A methionine in one of the helices of Protein C10, from Deuterostomia, marked the site explored here, a stretch of hydrophobic side chains accompanied by several charged ones. A 71-residue minibinder met it mainly through its first and third helices.

Target sequence: MASASAQPAALSAEQAKVVLAEVIQAFSAPENAVRMDEARDNACNDMGKMLQFVLPVATQIQQEVIKAYGFSCDGEGVLKFARLVKSYEAQDPEIASLSGKLKALFLPPMTLPRPCVPEDNKCACG

Starting binder: PPFLETLIRILIEAVRIASREERRRVVREAARREFASEEGRQLAVDLFDLLEPYFDEWIKQNGPLPPPNNQ

A model of the two together, with the target as the first chain:
């Protein structure tokens, strides 16, 4: 009786771990890593541009994975997945660890500014 | 999608605010204004709560985000 009704409509804690691991692995796929790197380059370590360019790409990568598990293919689906994961974090340290890894994938470190390259770099050699 | 685009706009506005408590207030007010359902409002607040420590650290290092059309 203590387990609330909210979780039975979605994923168990074990299923959530599987999905989290798959999402994290998806960010390592070469095509997705390129998309993330391009988005980070466009953001130039600016928080407003990070939200505009990086967050949508990160959301799309997550959507492609979680749609197989019944979540909608949109921003609400990703946020509902995040809410589900959060509901397990207090009771499952592995989920908390995986959740932290996921956040690190799309919240770039503040101490790693890769400024846009010098402006006089037109094409490789002009 | 319109939900994520709206939410991103709210978050960008929040990063322009140096005061932590004022950021929280503005996000809650914007969510109530932009989203009709309580579920949408709560999802918006949940994402902000997730990102808030990152916003705090960024603002400490860089200052708040300047307005785009500072008149």
């Amino acid at each position: 009786m203590a387990s609330a009704s909210a979780q039975p409509a979605a994923l168990s804690a074990e299923q959530a771990k599987v999905v989290l691991a798959e999402v994290i692995q998806a960010f390592s796929a070469p095509e997705n890593a390129v998309r993330m790197d391009e988005a980070r380059d466009n953001a130039c370590n600016d928080m407003g541009k990070m939200l505009q360019f990086v967050l949508p790409v990160a959301t799309q990568i997550q959507q492609e994975v979680i749609k197989a598990y019944g979540f909608s293919c949109d921003g609400e689906g990703v946020l509902k997945f995040a809410r589900l994961v959060k509901s397990y974090e207090a009771q499952d340290p592995e989920i908390a660890s995986l959740s932290g890894k996921l956040k690190a994938l799309f919240l770039p470190p503040m101490t790693l500014p890769r400024p846009c390259v010098p402006e006089d770099n037109k094409c490789a050699c002009g | 999608p319109p939900f994520l685009e709206t939410l991103i706009r709210i978050l960008i506005e929040a990063v322009r605010i140096a005061s932590r408590e004022e950021r929280r207030r503005v996000v809650r007010e914007a969510a109530r204004r932009e989203f009709a359902s309580e579920e949408g409002r709560q999802l918006a607040v949940d994402l902000f709560d997730l990102l808030e420590p990152y916003f705090d650290e960024w603002i400490k290092q860089n200052g708040p985000l300047p307005p785009p059309n500072n008149q």

Every structure, and every gain, loss or tie described below, was a computational estimate rather than a measurement. Each step applied swaps to the best design so far, and residues belong to the binder unless identified as the target's.

## Step 1: positions 8 and 55

The first swaps were I8→M/F55→V. In helix 1, I8 lay against target L51, Q52 and P56, while F55 in helix 3 met target M47 and L51.

With these swaps, the binder was predicted to bind worse, and the starting design stayed. M8 rested on target L55 instead, and both V55 and the unchanged L11 lost target L51. Thinner packing around that leucine was a likely cause, though either swap could have been responsible.

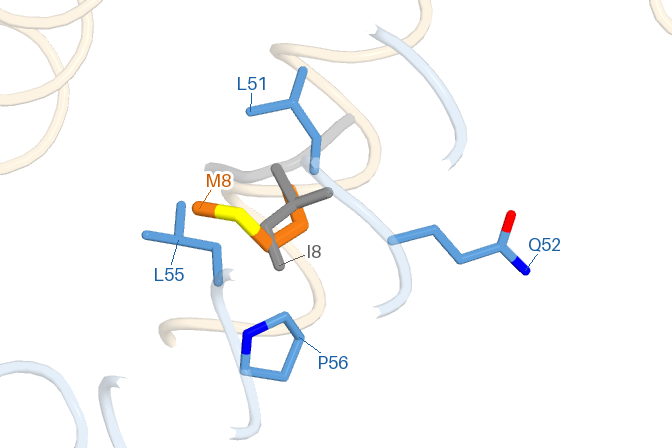
I8→M, with the old side chain in gray, the new one in orange and target L51, Q52, L55 and P56 in blue. Dashes in these pictures mark polar contacts in a single prediction; the text follows the consensus of the predictions, so the two can differ.

## Step 2: positions 12 and 61

Next came I12→N/Q61→Y. I12 in helix 1 sat against target L51 and Q52, whereas Q61 in helix 3 only brushed target M110 and T111.

The modelled complex bound far less tightly than the best design so far, and both swaps were dropped. The variant could not be placed reliably on the target, leaving its contacts unknown. A polar asparagine may have suited the target leucine poorly, but the tyrosine could not be ruled out.

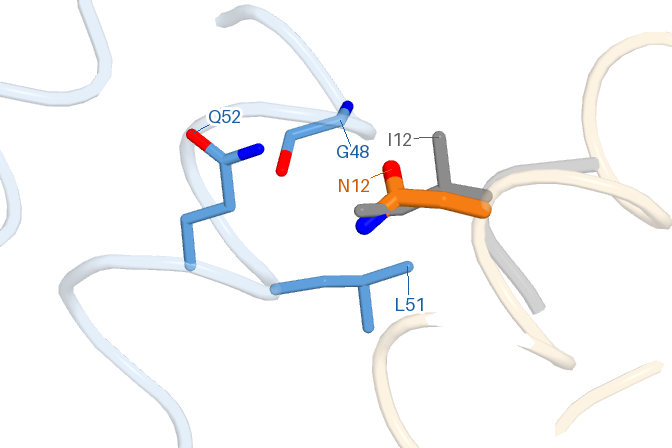
I12→N beside target G48, L51 and Q52.

## Step 3: positions 8 and 54

I8→Y/Y54→L replaced the isoleucine facing target L51, Q52 and P56, along with a helix 3 tyrosine. Y54 touched target M47, L107, P108 and M110 and hydrogen-bonded to that proline's backbone.

For predicted binding, the pair was strongly detrimental and was discarded. No trustworthy bound arrangement emerged. Crowding at position 8 was a plausible reason, perhaps compounded by the loss of the Y54 contacts.

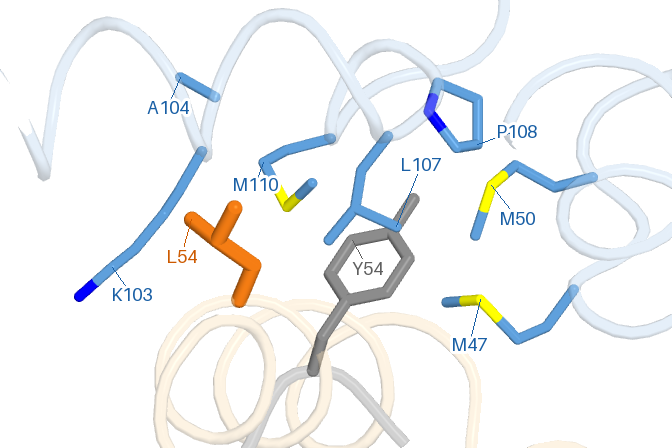
Y54→L among target residues including M47, L107, P108 and M110.

## Step 4: positions 11, 42 and 47

In L11→I/Q42→L/L47→P, the old L11 in helix 1 contacted target L51. In helix 3, Q42 grazed target R83 and L47 leaned on target L79.

Of the two designs, the starting one was the better predicted binder and was kept. I11 and L42 made only faint contact with their partners, while P47 still met target L79. Proline lacks the backbone hydrogen that a helix needs, so it may have strained helix 3, although its effect was not isolated.

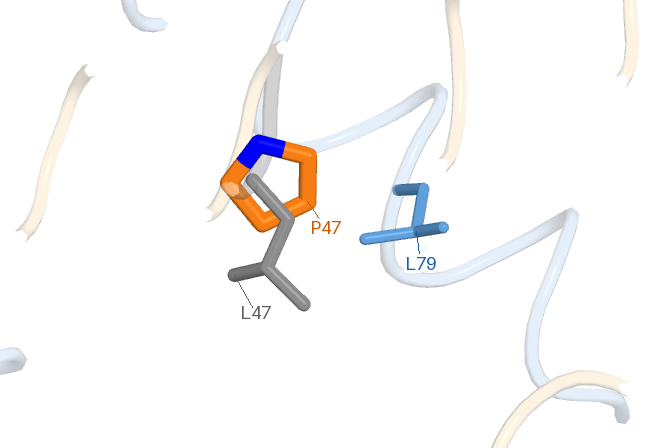
L47→P next to target L79.

## Step 5: positions 15 and 42

V15→L/Q42→E changed a helix 1 valine resting on target M47 and the glutamine that skimmed target R83.

The binder ended up with better predicted binding, and both swaps were carried forward. L15 kept the methionine contact, and E42 formed a salt bridge with target R83. Pairing a carboxylate with the arginine offered a natural explanation, but the larger leucine may also have contributed.

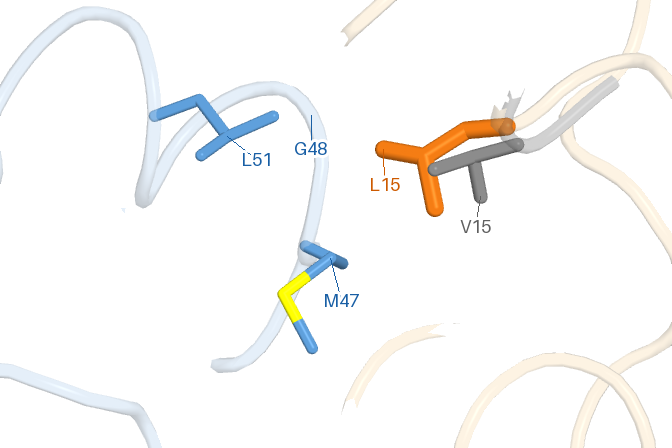
V15→L near target M47, G48 and L51.

## Step 6: positions 3, 40 and 65

The swaps were F3→Y/G40→R/L65→Y. F3 in helix 1 covered target G75, E76 and L79, G40 in helix 3 had no consistent partner, and the loop residue L65 just reached target G48.

The complex was computed to bind more tightly than the best design so far, so all three were adopted. Y3 retained the old contacts, R40 made a salt bridge with target E76, and Y65 settled against target D46 and G48, hydrogen-bonding to the aspartate. Engaging these acidic residues probably helped, though no single swap could claim the gain.

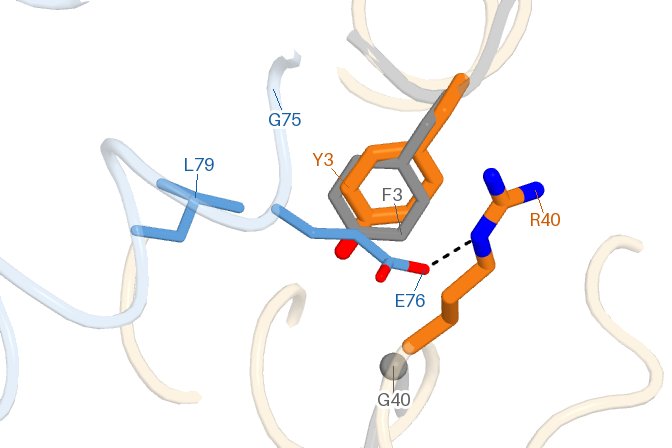
F3→Y/G40→R with target G75, E76 and L79.

## Step 7: positions 19 and 61

S19→T/Q61→A altered a loop serine with no lasting target contact and the glutamine that lightly touched target M110.

The pair was about neutral for predicted binding and was not kept. Neither new residue engaged the target steadily, suggesting that these swaps were too peripheral to matter.

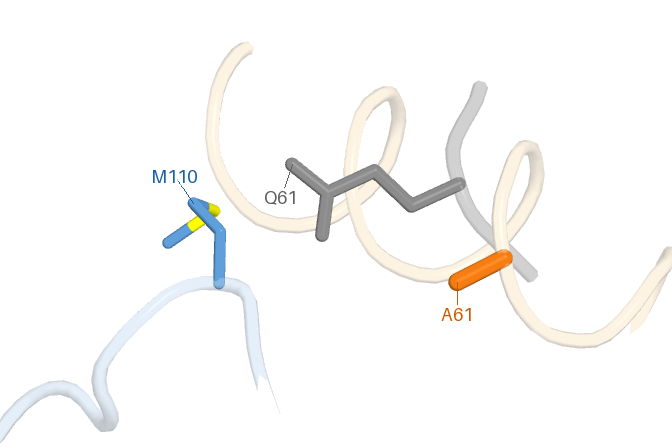
Q61→A near target M110.

## Step 8: positions 3 and 47

Y3→K/L47→F replaced the tyrosine lying over target G75, E76 and L79 and the leucine that also met target L79.

Between this variant and the best design so far, the prediction favored neither, so nothing changed. K3 lost steady contact, but F47 reached target L55, L79 and A82, and binder D46 and D49 gained salt bridges to target K86. Gains and losses may have cancelled.

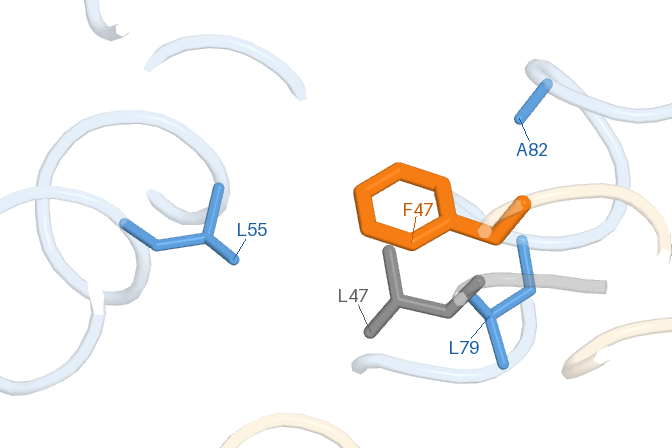
L47→F with target L55, L79 and A82.

## Step 9: positions 43 and 55

Both swaps in L43→G/F55→Y fell in helix 3. L43 nestled among target E76, L79, K80 and R83, and F55 touched target M47 and L51.

This time the binder came out worse in predicted binding, and the swaps were rejected. G43 scarcely reached target L79 and R83, while Y55 kept only target M47. Glycine removes packing and makes helices less stable, a likely cost, but the added hydroxyl at 55 may also have suited its hydrophobic surroundings poorly.

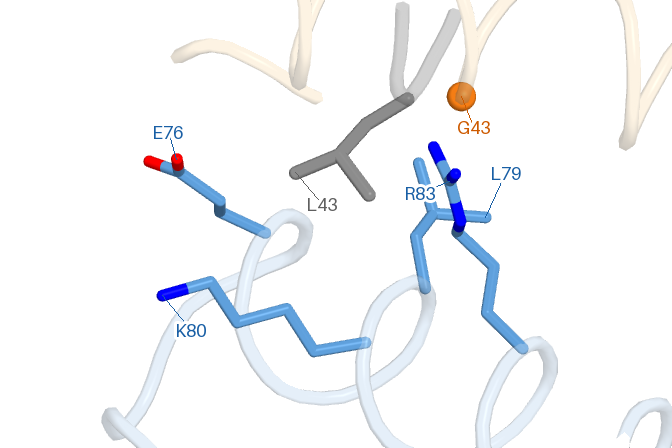
L43→G amid target E76, L79, K80 and R83.

## Step 10: positions 42 and 50

E42→I/L50→G exchanged the glutamate paired with target R83 and a helix 3 leucine lying along target K103.

The modelled complex held about as tightly as the best design so far, which stayed in place. Both contacts faded to a light touch, while L15 gained packing with target L51, binder D46 with target R83, and W58 with target M110. These adjustments may have compensated, and the E42 salt bridge appeared dispensable here.

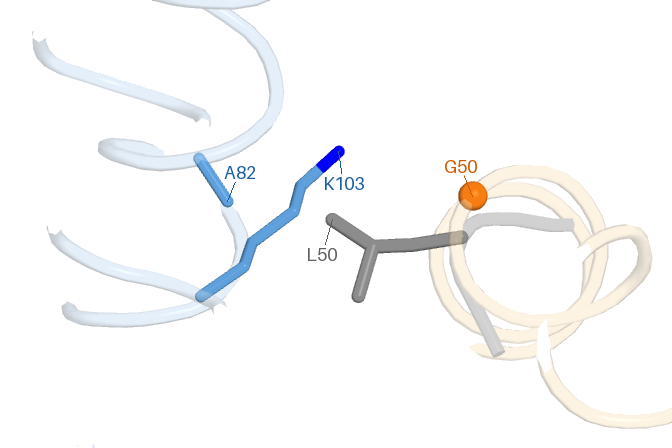
L50→G beside target A82 and K103.

## Step 11: positions 40 and 54

Before R40→I/Y54→E, R40 formed a salt bridge with target E76, and Y54 rested against target L107 and M110.

The computed effect on binding was neutral, and neither swap was retained. I40 still touched target E76, without the charge pairing. E54 kept target L107 and formed a salt bridge with target K103, while binder D46 and D49 paired with target K86. The new ionic contacts plausibly made up for what was lost.

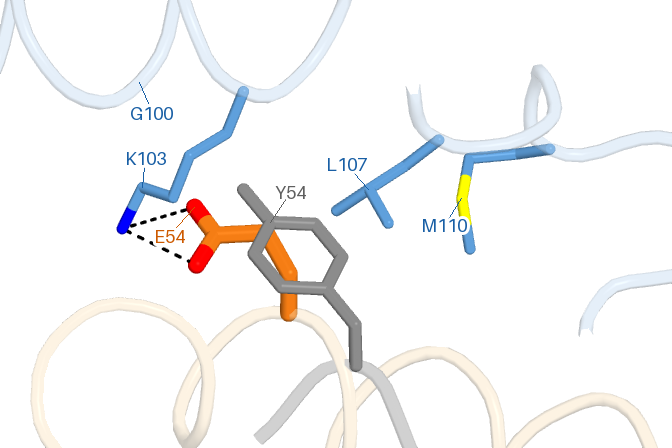
Y54→E with target G100, K103, L107 and M110.

## Step 12: positions 46 and 51

D46→E/L51→Q acted on helix 3, where the binder's D46 paired with target R83 and its L51 contacted target L107.

Neither this variant nor the best design so far was the clearly better predicted binder, so the swaps were left behind. E46 preserved the salt bridge and E39 gained one to the same arginine, but Q51 only skimmed target L51, L55 and L107. Better charge pairing may have offset poorer hydrophobic packing.

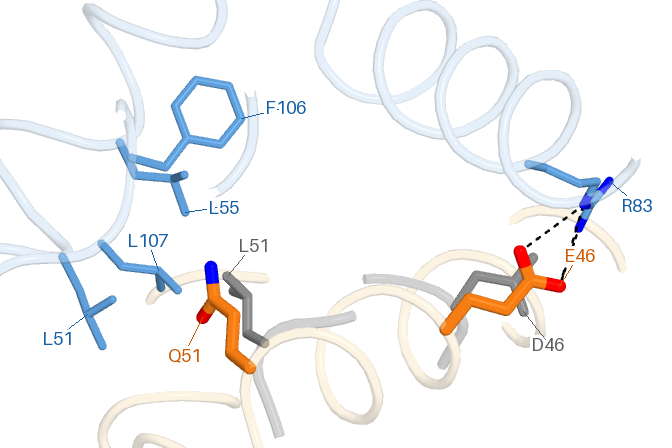
D46→E/L51→Q with target L51, L55, R83, F106 and L107.

## Step 13: positions 49 and 58

D49→Q/W58→G also lay in helix 3. D49 had no regular partner, and W58 leaned against target M47.

The binder was expected to bind worse with these swaps, and they were set aside. Q49 brushed target K86, while G58 made no stable contact. Losing the broad tryptophan ring against the methionine seemed the likelier cause.

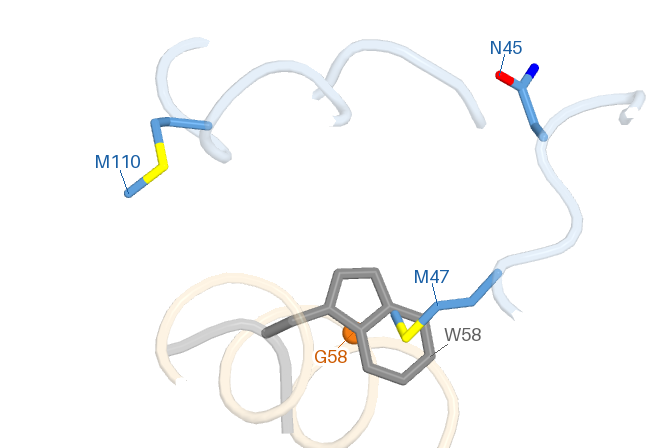
W58→G near target N45, M47 and M110.

## Step 14: positions 11 and 46

L11→F/D46→E changed a leucine that by now only grazed target L51 and the aspartate bridged to target R83.

The resulting complex was predicted to bind more tightly than the best design so far, and both swaps were kept. F11 still touched target L51 only lightly, and E46 and E39 both paired with target R83. Meanwhile, I12 lost target L51 and L15 lost target M47. The same salt bridges had appeared in step 12 without a net gain, so either Q51 had masked a benefit or F11 helped in a way the contacts did not reveal.

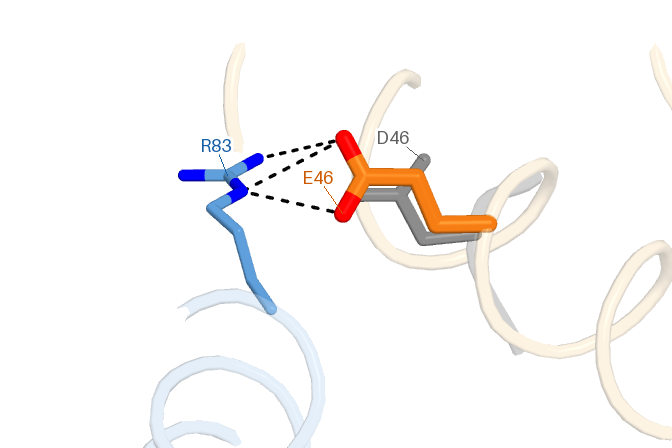
D46→E facing target R83.

## Step 15: positions 8 and 54

I8→F/Y54→P revisited I8, then against target L51, Q52, L55 and P56. Y54 met target M47, L107, P108 and M110, with its hydrogen bond to the target backbone.

These swaps were detrimental to modelled binding and were dropped. F8 retained only target L55 and P56, and P54 only target L107. The ring may have fitted less well than isoleucine, and proline may have disturbed helix 3.

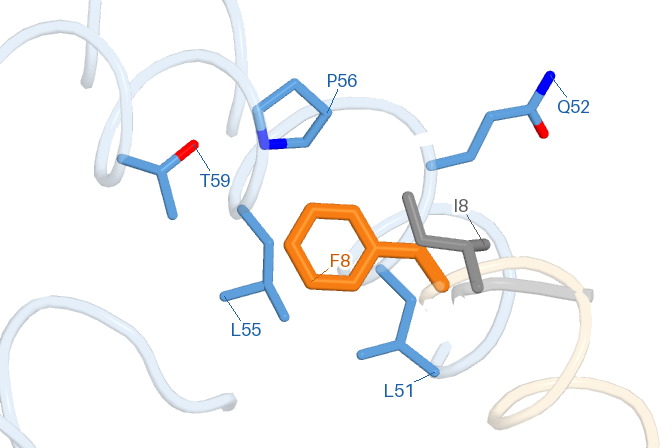
I8→F among target L51, Q52, L55, P56 and T59.

## Step 16: positions 11 and 58

F11→V/W58→G replaced the phenylalanine at the edge of target L51 and the tryptophan lying against target M47 and M110.

Of the two designs, the best so far was the stronger predicted binder and was retained. V11 remained in marginal contact, G58 had no steady partner, and the binder shifted on the target, with Y54 losing target M47. The resemblance to step 13 pointed toward the missing tryptophan, although it was never removed alone.

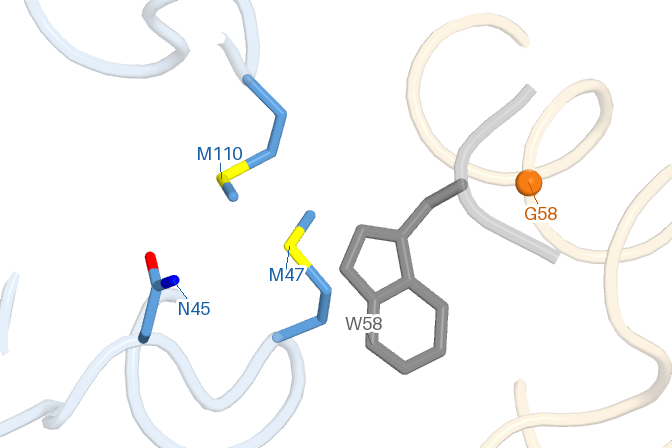
W58→G with target N45, M47 and M110.

## The final design

The best design overall came from step 14. It carried F3→Y/L11→F/V15→L/G40→R/Q42→E/D46→E/L65→Y and was predicted to bind far better than the start, with a confidently modelled interface.

Final binder: PPYLETLIRIFIEALRIASREERRRVVREAARREFASEERRELAVELFDLLEPYFDEWIKQNGPYPPPNNQ

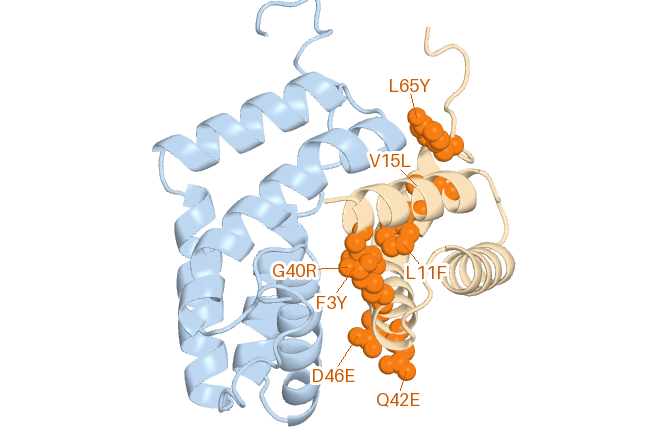
The final complex, with the target in pale blue, the binder in pale orange and side chains that differ from the start as orange spheres.

## What this target wants

The predictions favored a hydrophobic center. On helix 1, that meant aliphatic side chains at 4, 8 and 12, along the target helix bearing L51, Q52 and P56. On helix 3, it meant leucine at 43 against target L79 and aromatic rings at 55 and 58 against target M47.

Around that center, they favored complementary polar groups: glutamates at 39, 42 and 46 facing target R83 and nearby K80, arginine at 40 facing target E76, and tyrosine at 65 bonding to target D46. Positions 3, 40, 42, 50 and 54 could give up contacts without a clear predicted cost when others formed.

The predictions argued against larger residues at 8, asparagine at 12, valine or tyrosine at 55, glycine at 43 or 58, and proline within helix 3. Because every swap came with at least one other, these cautions remain inferences, best supported at positions 8, 55 and 58, where losses recurred with different partners.